Biochemist: The target is a DinB family protein from Bacillus tianshenii: MNKSEIIQHHQTFMNFARSLDGLSESQWRAPISHEKWTVAEVIGHLIPWDEFVLHKRIPYFLTGETLPAAPNPNVVNELGARDARMEEKDVTISRFLSTRRQLMEEIEQIEEHYWEQEITIGTTTINLFDYFVDLARHDGHHAAQIKALL

The starting minibinder is: MVDFSKLSPEEIRELFNKARKDSEEFFSLVEQYAEYFGVDEEVVKQIFMFGADDAFYAIVEAKNQ

Backbone model:
Amino acid sequence: MNKSEIIQHHQTFMNFARSLDGLSESQWRAPISHEKWTVAEVIGHLIPWDEFVLHKRIPYFLTGETLPAAPNPNVVNELGARDARMEEKDVTISRFLSTRRQLMEEIEQIEEHYWEQEITIGTTTINLFDYFVDLARHDGHHAAQIKALL
Amino acid sequence: MVDFSKLSPEEIRELFNKARKDSEEFFSLVEQYAEYFGVDEEVVKQIFMFGADDAFYAIVEAKNQ
């Protein structure tokens, strides 16, 4: 996946998320499978992760500074899921789209020479293409979960 | 297929590091790890996506106790 394909992914996933406005409340609040998150919670948990990427990954990739430690995934996931449980559907979708659009804009502005630069995240060394491919696969996994429910 | 009971935490991490994150091998390791250690696959994916190494090793340590 190249930069253009990464940008196209985010546009496609934002269009998918926007289409979820057409769900009934019972569909929006339905678990994606037994004992799992609802559709709302799946969308909601992406928001604080997108904010983490925006503020704690991209700027540090570009400066070469030591990357901040990742937060506990259970804590971040619950924050996003909890907010989605407390919000109306259109509010959660609007917040997701706003944050993801900012993410797309930052990715678009990353200069070409950064994309093959190796970075170390934890004990794993990858480049920016690999990093954003991982994010896209995460989105695709959740899109498939939601589509299977509908 | 992987016997996690015979591996050190570092050996387990090395298995993941050798697999490409977009590969079937990686996602198979995610599934096996999640099942063995009793955690959500989503959390496992996020550990490697965002570099949450403290959470990775804490999960392994909890199982050994």

Structural biologist: Every structure and binding outcome here is computed; none is measured.

Biochemist: The first candidate swaps binder K21->Q and E42->Q. K21 forms a salt bridge with the target's D134, while E42 rests against its W37 and hydrogen-bonds to its H45, H138 and H142. What is the net effect on binding?

Structural biologist: A predicted loss, so the starting design remains our baseline. The candidate finds no reliable placement on the target. Removing those charges may weaken its anchoring, but I can't separate the swaps.

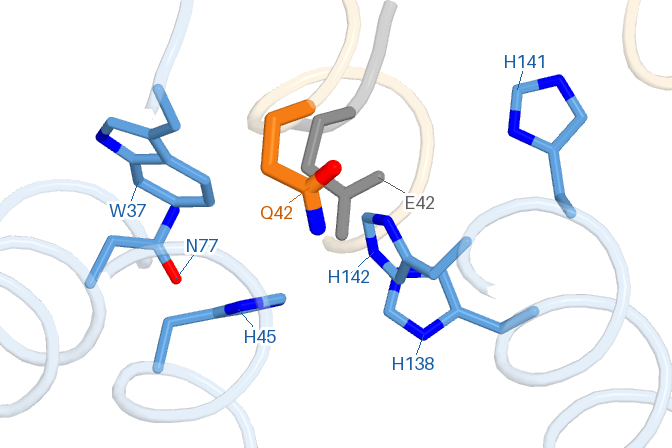
Binder swap E42->Q near target W37, H45, H138 and H142, with the old side chain gray, the new one orange and target residues blue. Each close-up shows one of several predicted models, with close polar atoms joined by dashes; the text counts only contacts that most of the models share.

Biochemist: Take S23->P and F27->Y in the binder's second helix, where neither residue keeps a steady contact. Do they undermine what the baseline does well?

Structural biologist: No, they are predicted to build on it, and both carry forward. P23 sits against the target's R137, and Y27 grazes its R137, H138 and H141. Binder R20 takes over the salt bridge to target D134 from K21 and also reaches target I126 and R137. Proline may settle the helix's start, favoring this arrangement.

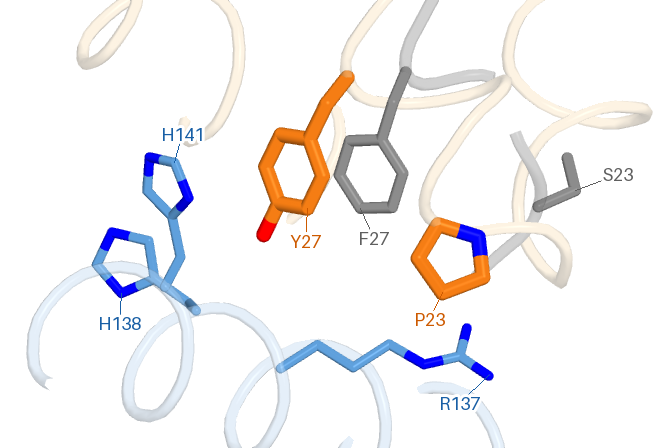
Binder swaps F27->Y and S23->P beside target R137, H138 and H141.

Biochemist: In the binder's third helix, V43 touches the target's P73, and M49 lies against its D134, L135 and H138. With V43->L and M49->R, does it hold on more tightly?

Structural biologist: Seemingly not; its predicted grip loosens. L43 additionally reaches target N74, and R49 forms a salt bridge with target D134, but binder E42 and D53 lose some packing. A charge beside the target's greasy L135 may cost more than the bridge repays.

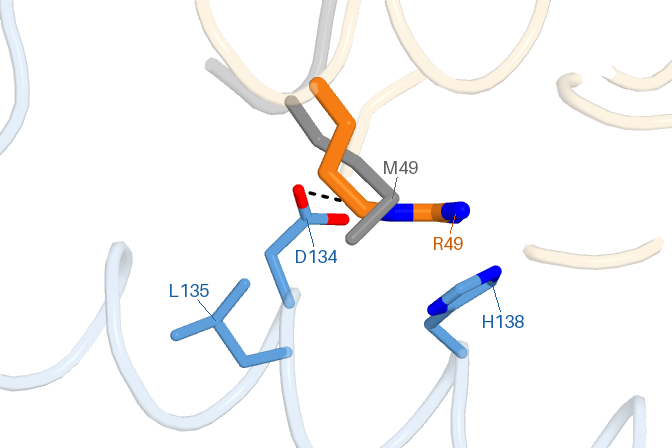
Binder swap M49->R with target D134, L135 and H138.

Biochemist: Would N17->D and D53->Y disrupt binding? N17, in the binder's first helix, touches target T124; D53, in its fourth, touches target G122.

Structural biologist: No, predicted binding looks undisturbed, and the baseline stays. Both new residues hydrogen-bond to target T124, and Y53 leans on target I121, without a clear benefit here.

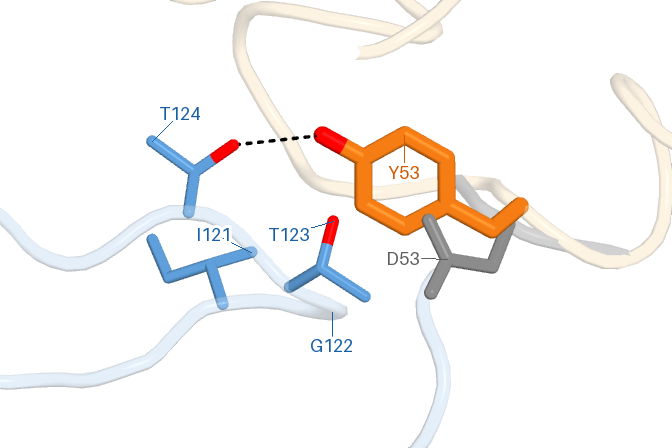
Binder swap D53->Y alongside target I121, G122, T123 and T124.

Biochemist: Now D53->Y, again by target G122, comes with S8->T, in a binder loop with no lasting contact. Suppose I claim this binds better. Do you agree?

Structural biologist: I disagree; it's predicted to be about equal. T8 stays out of the interface, while Y53 lies along target I121 and T124, hydrogen-bonding to the latter. The ring appears tolerated.

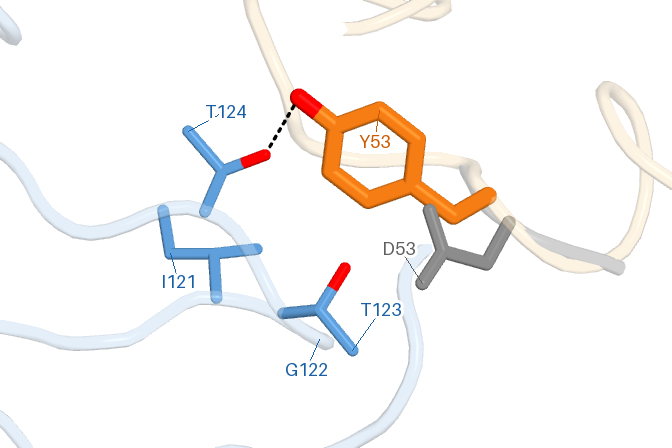
Binder swap D53->Y near the target stretch from I121 to T124.

Biochemist: How would you describe the impact of R13->Y and E42->M? R13, in the binder's first helix, hydrogen-bonds to target T123, and E42 to the target's histidine cluster.

Structural biologist: Most likely negligible, going by the prediction. Y13 rests on target T123. M42 gives up the hydrogen bonds but keeps packing against target W37 and H138, and binder N17, R20 and I47 pick up contacts. Packing may compensate, so an acid at 42 isn't indispensable.

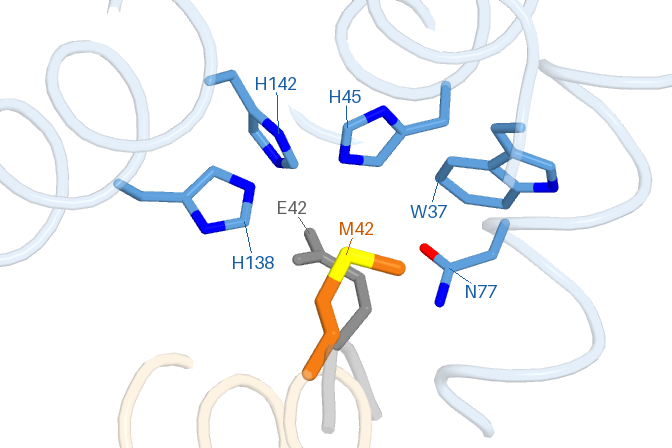
Binder swap E42->M among target W37, H45, H138 and H142.

Biochemist: Consider R20->N, E42->K, Q46->L and A52->N. Binder R20 pairs with target D134, and E42 with the histidines. Q46 hydrogen-bonds to target N77 and touches its W49 and P73; A52, in a binder loop, also touches P73. What's the net effect?

Structural biologist: A large predicted loss, with no dependable docking. Losing the salt bridge, removing Q46's polar group or putting a positive charge by the histidines could each contribute.

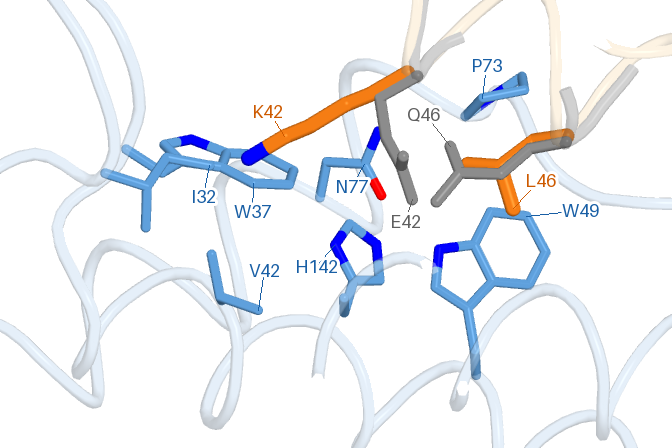
Binder swaps E42->K and Q46->L, laid onto the baseline's pose, near target W37, W49, P73, N77 and H142.

Biochemist: Here are E42->D, K45->R, Q46->R and A52->P. Binder K45 hydrogen-bonds to target H141, E42 to the neighboring histidines, and Q46 and A52 flank target P73. Does this undermine the baseline?

Structural biologist: Yes, in the prediction it does. D42 keeps the histidine bonds and adds target N77. Both arginines bond to target H138, and P52 shifts to target A70. Despite these contacts, the arginines may crowd the histidines, or proline may strain the loop.

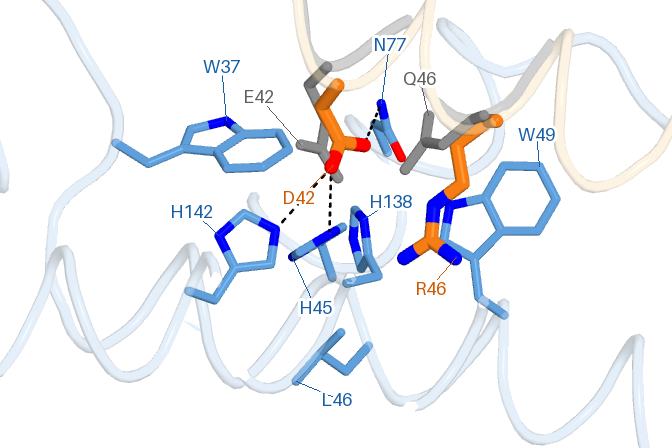
Binder swaps E42->D and Q46->R with target W37, H45, W49, N77, H138 and H142.

Biochemist: What about N17->T, K21->D, Y27->L and G51->Y? Binder N17 touches target T124, K21 now pairs with target D130, Y27 skims target R137, H138 and H141, and loop residue G51 brushes target A70 and I121. A tighter hold?

Structural biologist: Seemingly not; the modelled grip slackens. Y51 fits among target I121, I126, Y131 and D134, D21 pairs with target R137, and L27 meets target H141. But T17 loses contact, and binder R20 leaves target I126 and sits near the like-charged R137. The bulky ring may be displacing its neighbors.

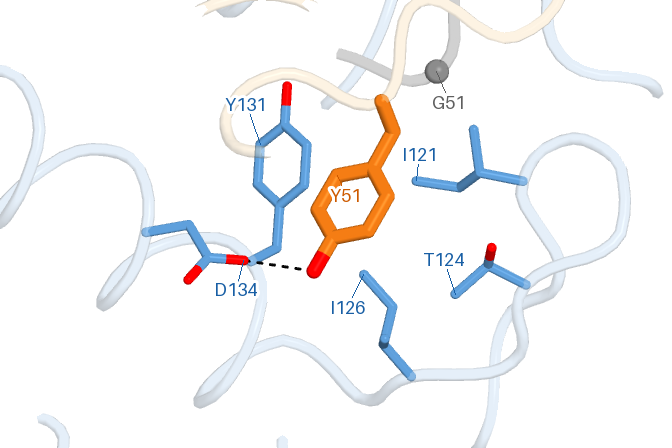
Binder swap G51->Y among target I121, T124, I126, Y131 and D134.

Biochemist: Would E42->R and F50->L disrupt binding? Binder E42 faces the histidines, while F50, in the third helix, nestles against the target's W49, F52 and L135.

Structural biologist: Yes, predicted binding is severely disrupted, and no convincing complex emerges. Leucine may underfill that aromatic pocket, and arginine may suit the histidines poorly. Either could be responsible.

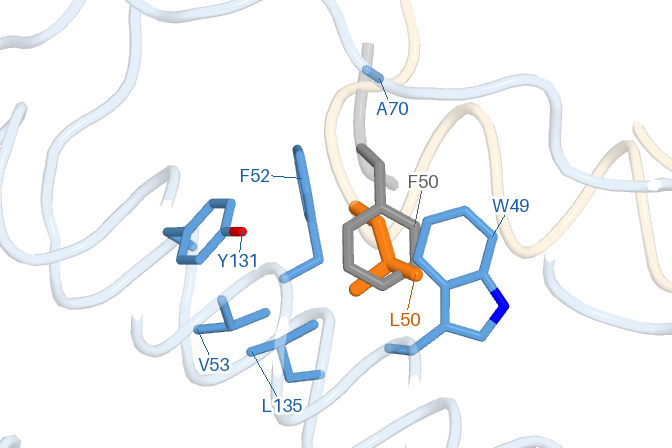
Binder swap F50->L with target W49, F52, V53, A70, Y131 and L135.

Biochemist: Binder R13 hydrogen-bonds to target T123, and A52 sits on target P73. I claim R13->H with A52->Y makes a better binder. Agree?

Structural biologist: I disagree; it's predicted to bind far worse. H13 only grazes target T123 and T124, while Y52 spreads along the target from A70 to P73. The contacts don't explain so large a drop, though the ring might disturb how the loop sits.

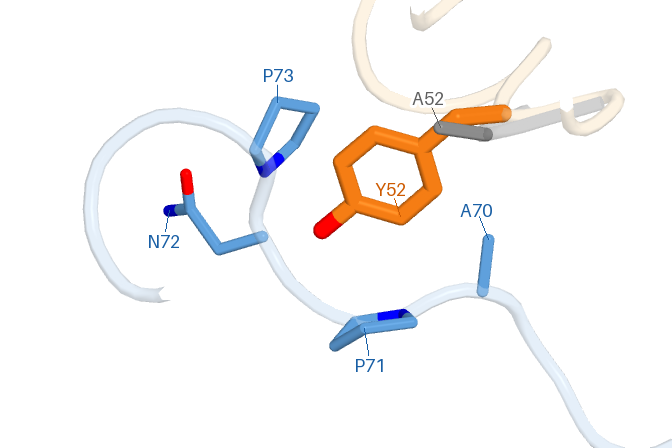
Binder swap A52->Y beside target A70, P71, N72 and P73.

Biochemist: What's the impact of E14->A, P23->G, Y27->F and V30->A? Binder E14 and V30 have no stable contacts, P23 rests on target R137, and Y27 lightly touches that area.

Structural biologist: Probably negligible in the prediction. The alanines stay clear of the target, G23 keeps only a faint touch on its R137, and F27 settles against its R137 and H141. The ring's packing may offset proline's loss.

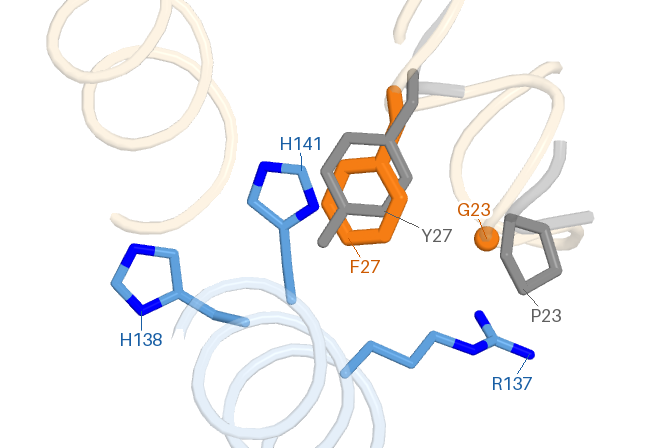
Binder swaps Y27->F and P23->G near target R137, H138 and H141.

Biochemist: Next come R13->I, E42->D, K45->Q and A55->T. Binder R13 bonds to target T123, and E42 and K45 to the histidines; A55, in the fourth helix, brushes target P73. The net effect?

Structural biologist: A predicted gain, making this the baseline. I13 packs against target T123 and T55 against target P73. D42 retains the histidine bonds, Q45 just skims target H138 and H141, and binder Y27 bonds to the backbone of target R137. Better packing and less positive charge by the histidines may help, though no swap is isolated.

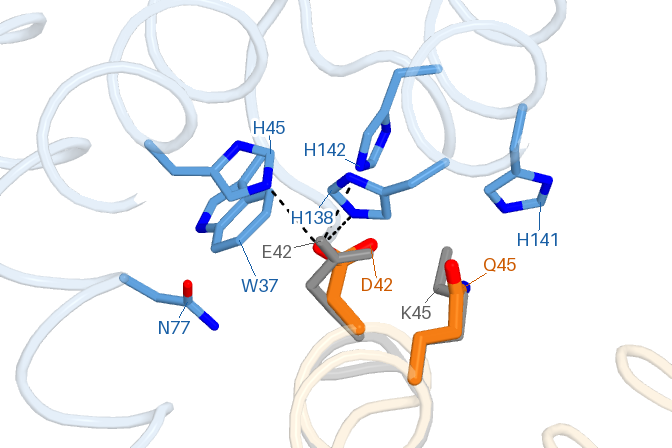
Binder swaps E42->D and K45->Q with target W37, H45, H138, H141 and H142.

Biochemist: Binder N17 now hydrogen-bonds to target T124, while D53 touches target G122 and bonds to the backbone of its T123. Do N17->Q and D53->N undermine that baseline?

Structural biologist: No, the candidate is predicted to keep pace, without replacing it. Q17 and N53 keep the packing but lose the hydrogen bonds, which suggests those bonds contribute little.

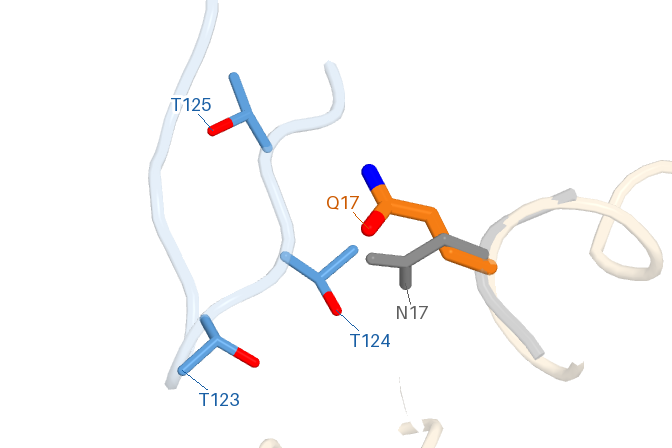
Binder swap N17->Q beside target T123, T124 and T125.

Biochemist: Take N17->L, R20->K, P23->V and A52->G. Binder N17 meets target T124, R20 spans its I126, D134 and R137, P23 touches its R137, and A52 its P73. Is the hold tighter?

Structural biologist: Apparently not; the predicted hold weakens. L17 and V23 still pack, though L17 cannot make the hydrogen bond. K20 keeps the salt bridge but loses packing on target I126 and D134, and G52 leaves target P73. Arginine's broad end and alanine's methyl may both matter.

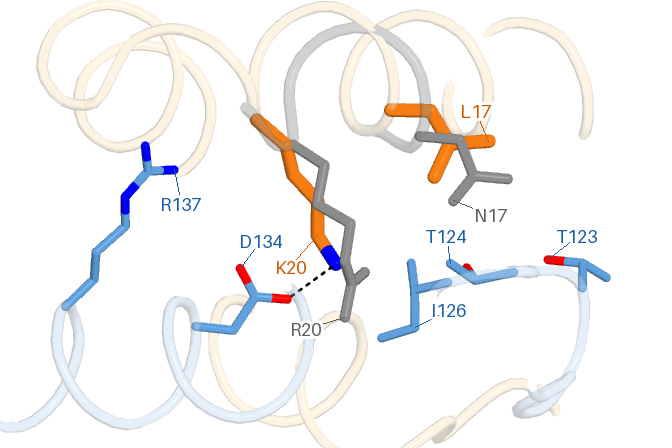
Binder swaps R20->K and N17->L with target T123, T124, I126, D134 and R137.

Biochemist: N17->D and D53->Y return on the current baseline, where N17 bonds to target T124 and D53 contacts target G122 and T123. Would they disrupt binding?

Structural biologist: No, they enhance predicted binding, and both are kept. Each hydrogen-bonds to target T124, and Y53 covers target I121, G122 and T124. Meanwhile binder I13 leaves target T123, and D42 loses its bonds to target H45 and H138. This pair made no difference earlier, so its value seems to depend on the intervening swaps, for reasons the contacts leave unclear.

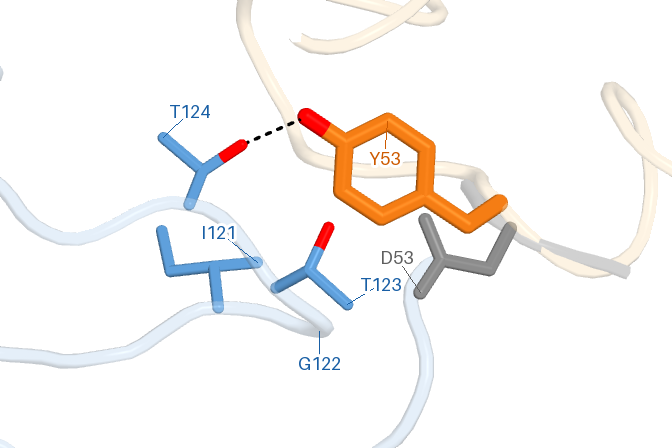
Binder swap D53->Y with target I121, G122, T123 and T124.

Biochemist: Binder I47, in the third helix, grazes target P73, and Y53 covers that stretch around target G122. I claim I47->M with Y53->V binds better. Agree?

Structural biologist: I disagree; the prediction is about level, so the baseline stays. M47 remains peripheral, and V53 touches only target G122. Tyrosine's extra contacts therefore seem dispensable.

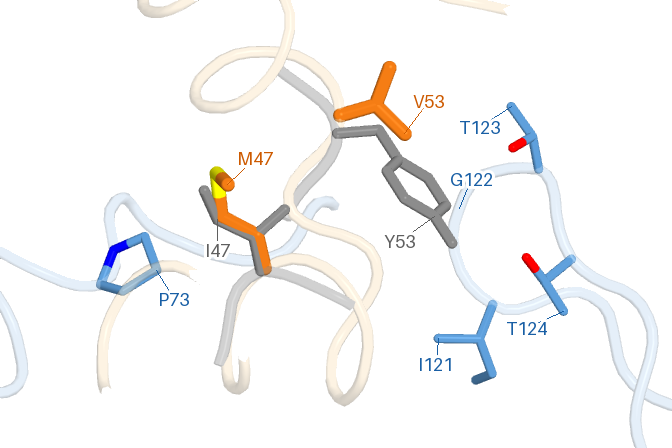
Binder swaps Y53->V and I47->M near target P73, I121, G122 and T124.

Biochemist: And the impact of E14->A and E25->K, in the binder's first and second helices, where neither holds a target contact?

Structural biologist: Most likely negligible for predicted binding, and neither is kept. A14 and K25 also stay off the target, which probably explains why the charge change matters little.

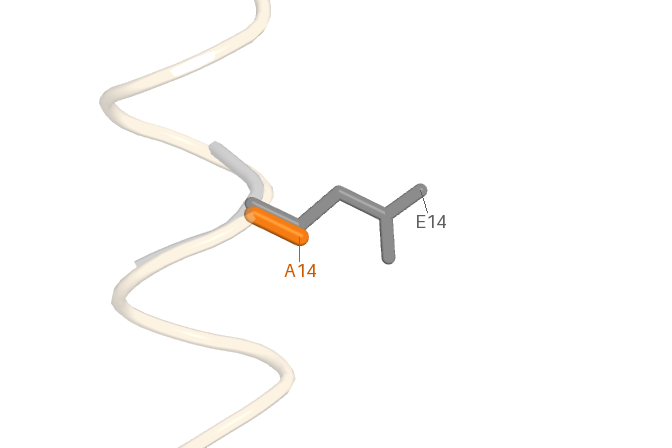
Binder swap E14->A, with no target residue close enough to draw.

Biochemist: Which design comes out best overall?

Structural biologist: The one carrying R13->I, N17->D, S23->P, F27->Y, E42->D, K45->Q, D53->Y and A55->T. It is predicted to bind far better than the start, with a confidently modelled interface: MVDFSKLSPEEIIELFDKARKDPEEFYSLVEQYAEYFGVDEDVVQQIFMFGAYDTFYAIVEAKNQ

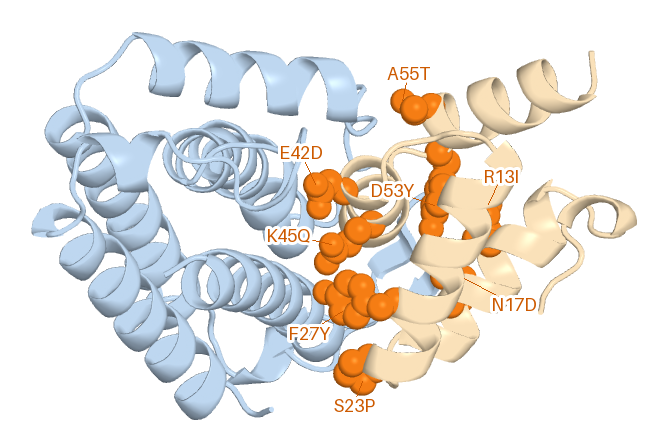
The whole final complex, target pale blue and binder pale orange, with side chains that differ from the start as orange spheres.

Biochemist: So what does this target want from a binder?

Structural biologist: The predictions favor a hydrophobic center, with binder F50 against the target's W49, F52 and L135, and M49 against its L135 and H138. Around it, they favor Q46 bonding to target H45 and N77, R20 combining a salt bridge to target D134 with packing on I126, and K21 pairing with target D130. Modest side chains at binder 43, 52 and 55 cradle target P73.

Binder 42, beside target W37 and the histidines, accommodates an acid or methionine, with neutral glutamine nearby at 45. The edges are more forgiving: proline at 23 and an aromatic ring at 27 suit target R137, while D17 and Y53 suit target T124, depending on the surrounding sequence.

The predictions argue against positive charge at binder 42, 46 or 49, smaller residues at 20 or 50, bulk at 51, and replacing A52. Those swaps all came in combinations, so each warning is an inference. Extra contacts alone are a poor guide, since several candidates gain them while losing predicted binding.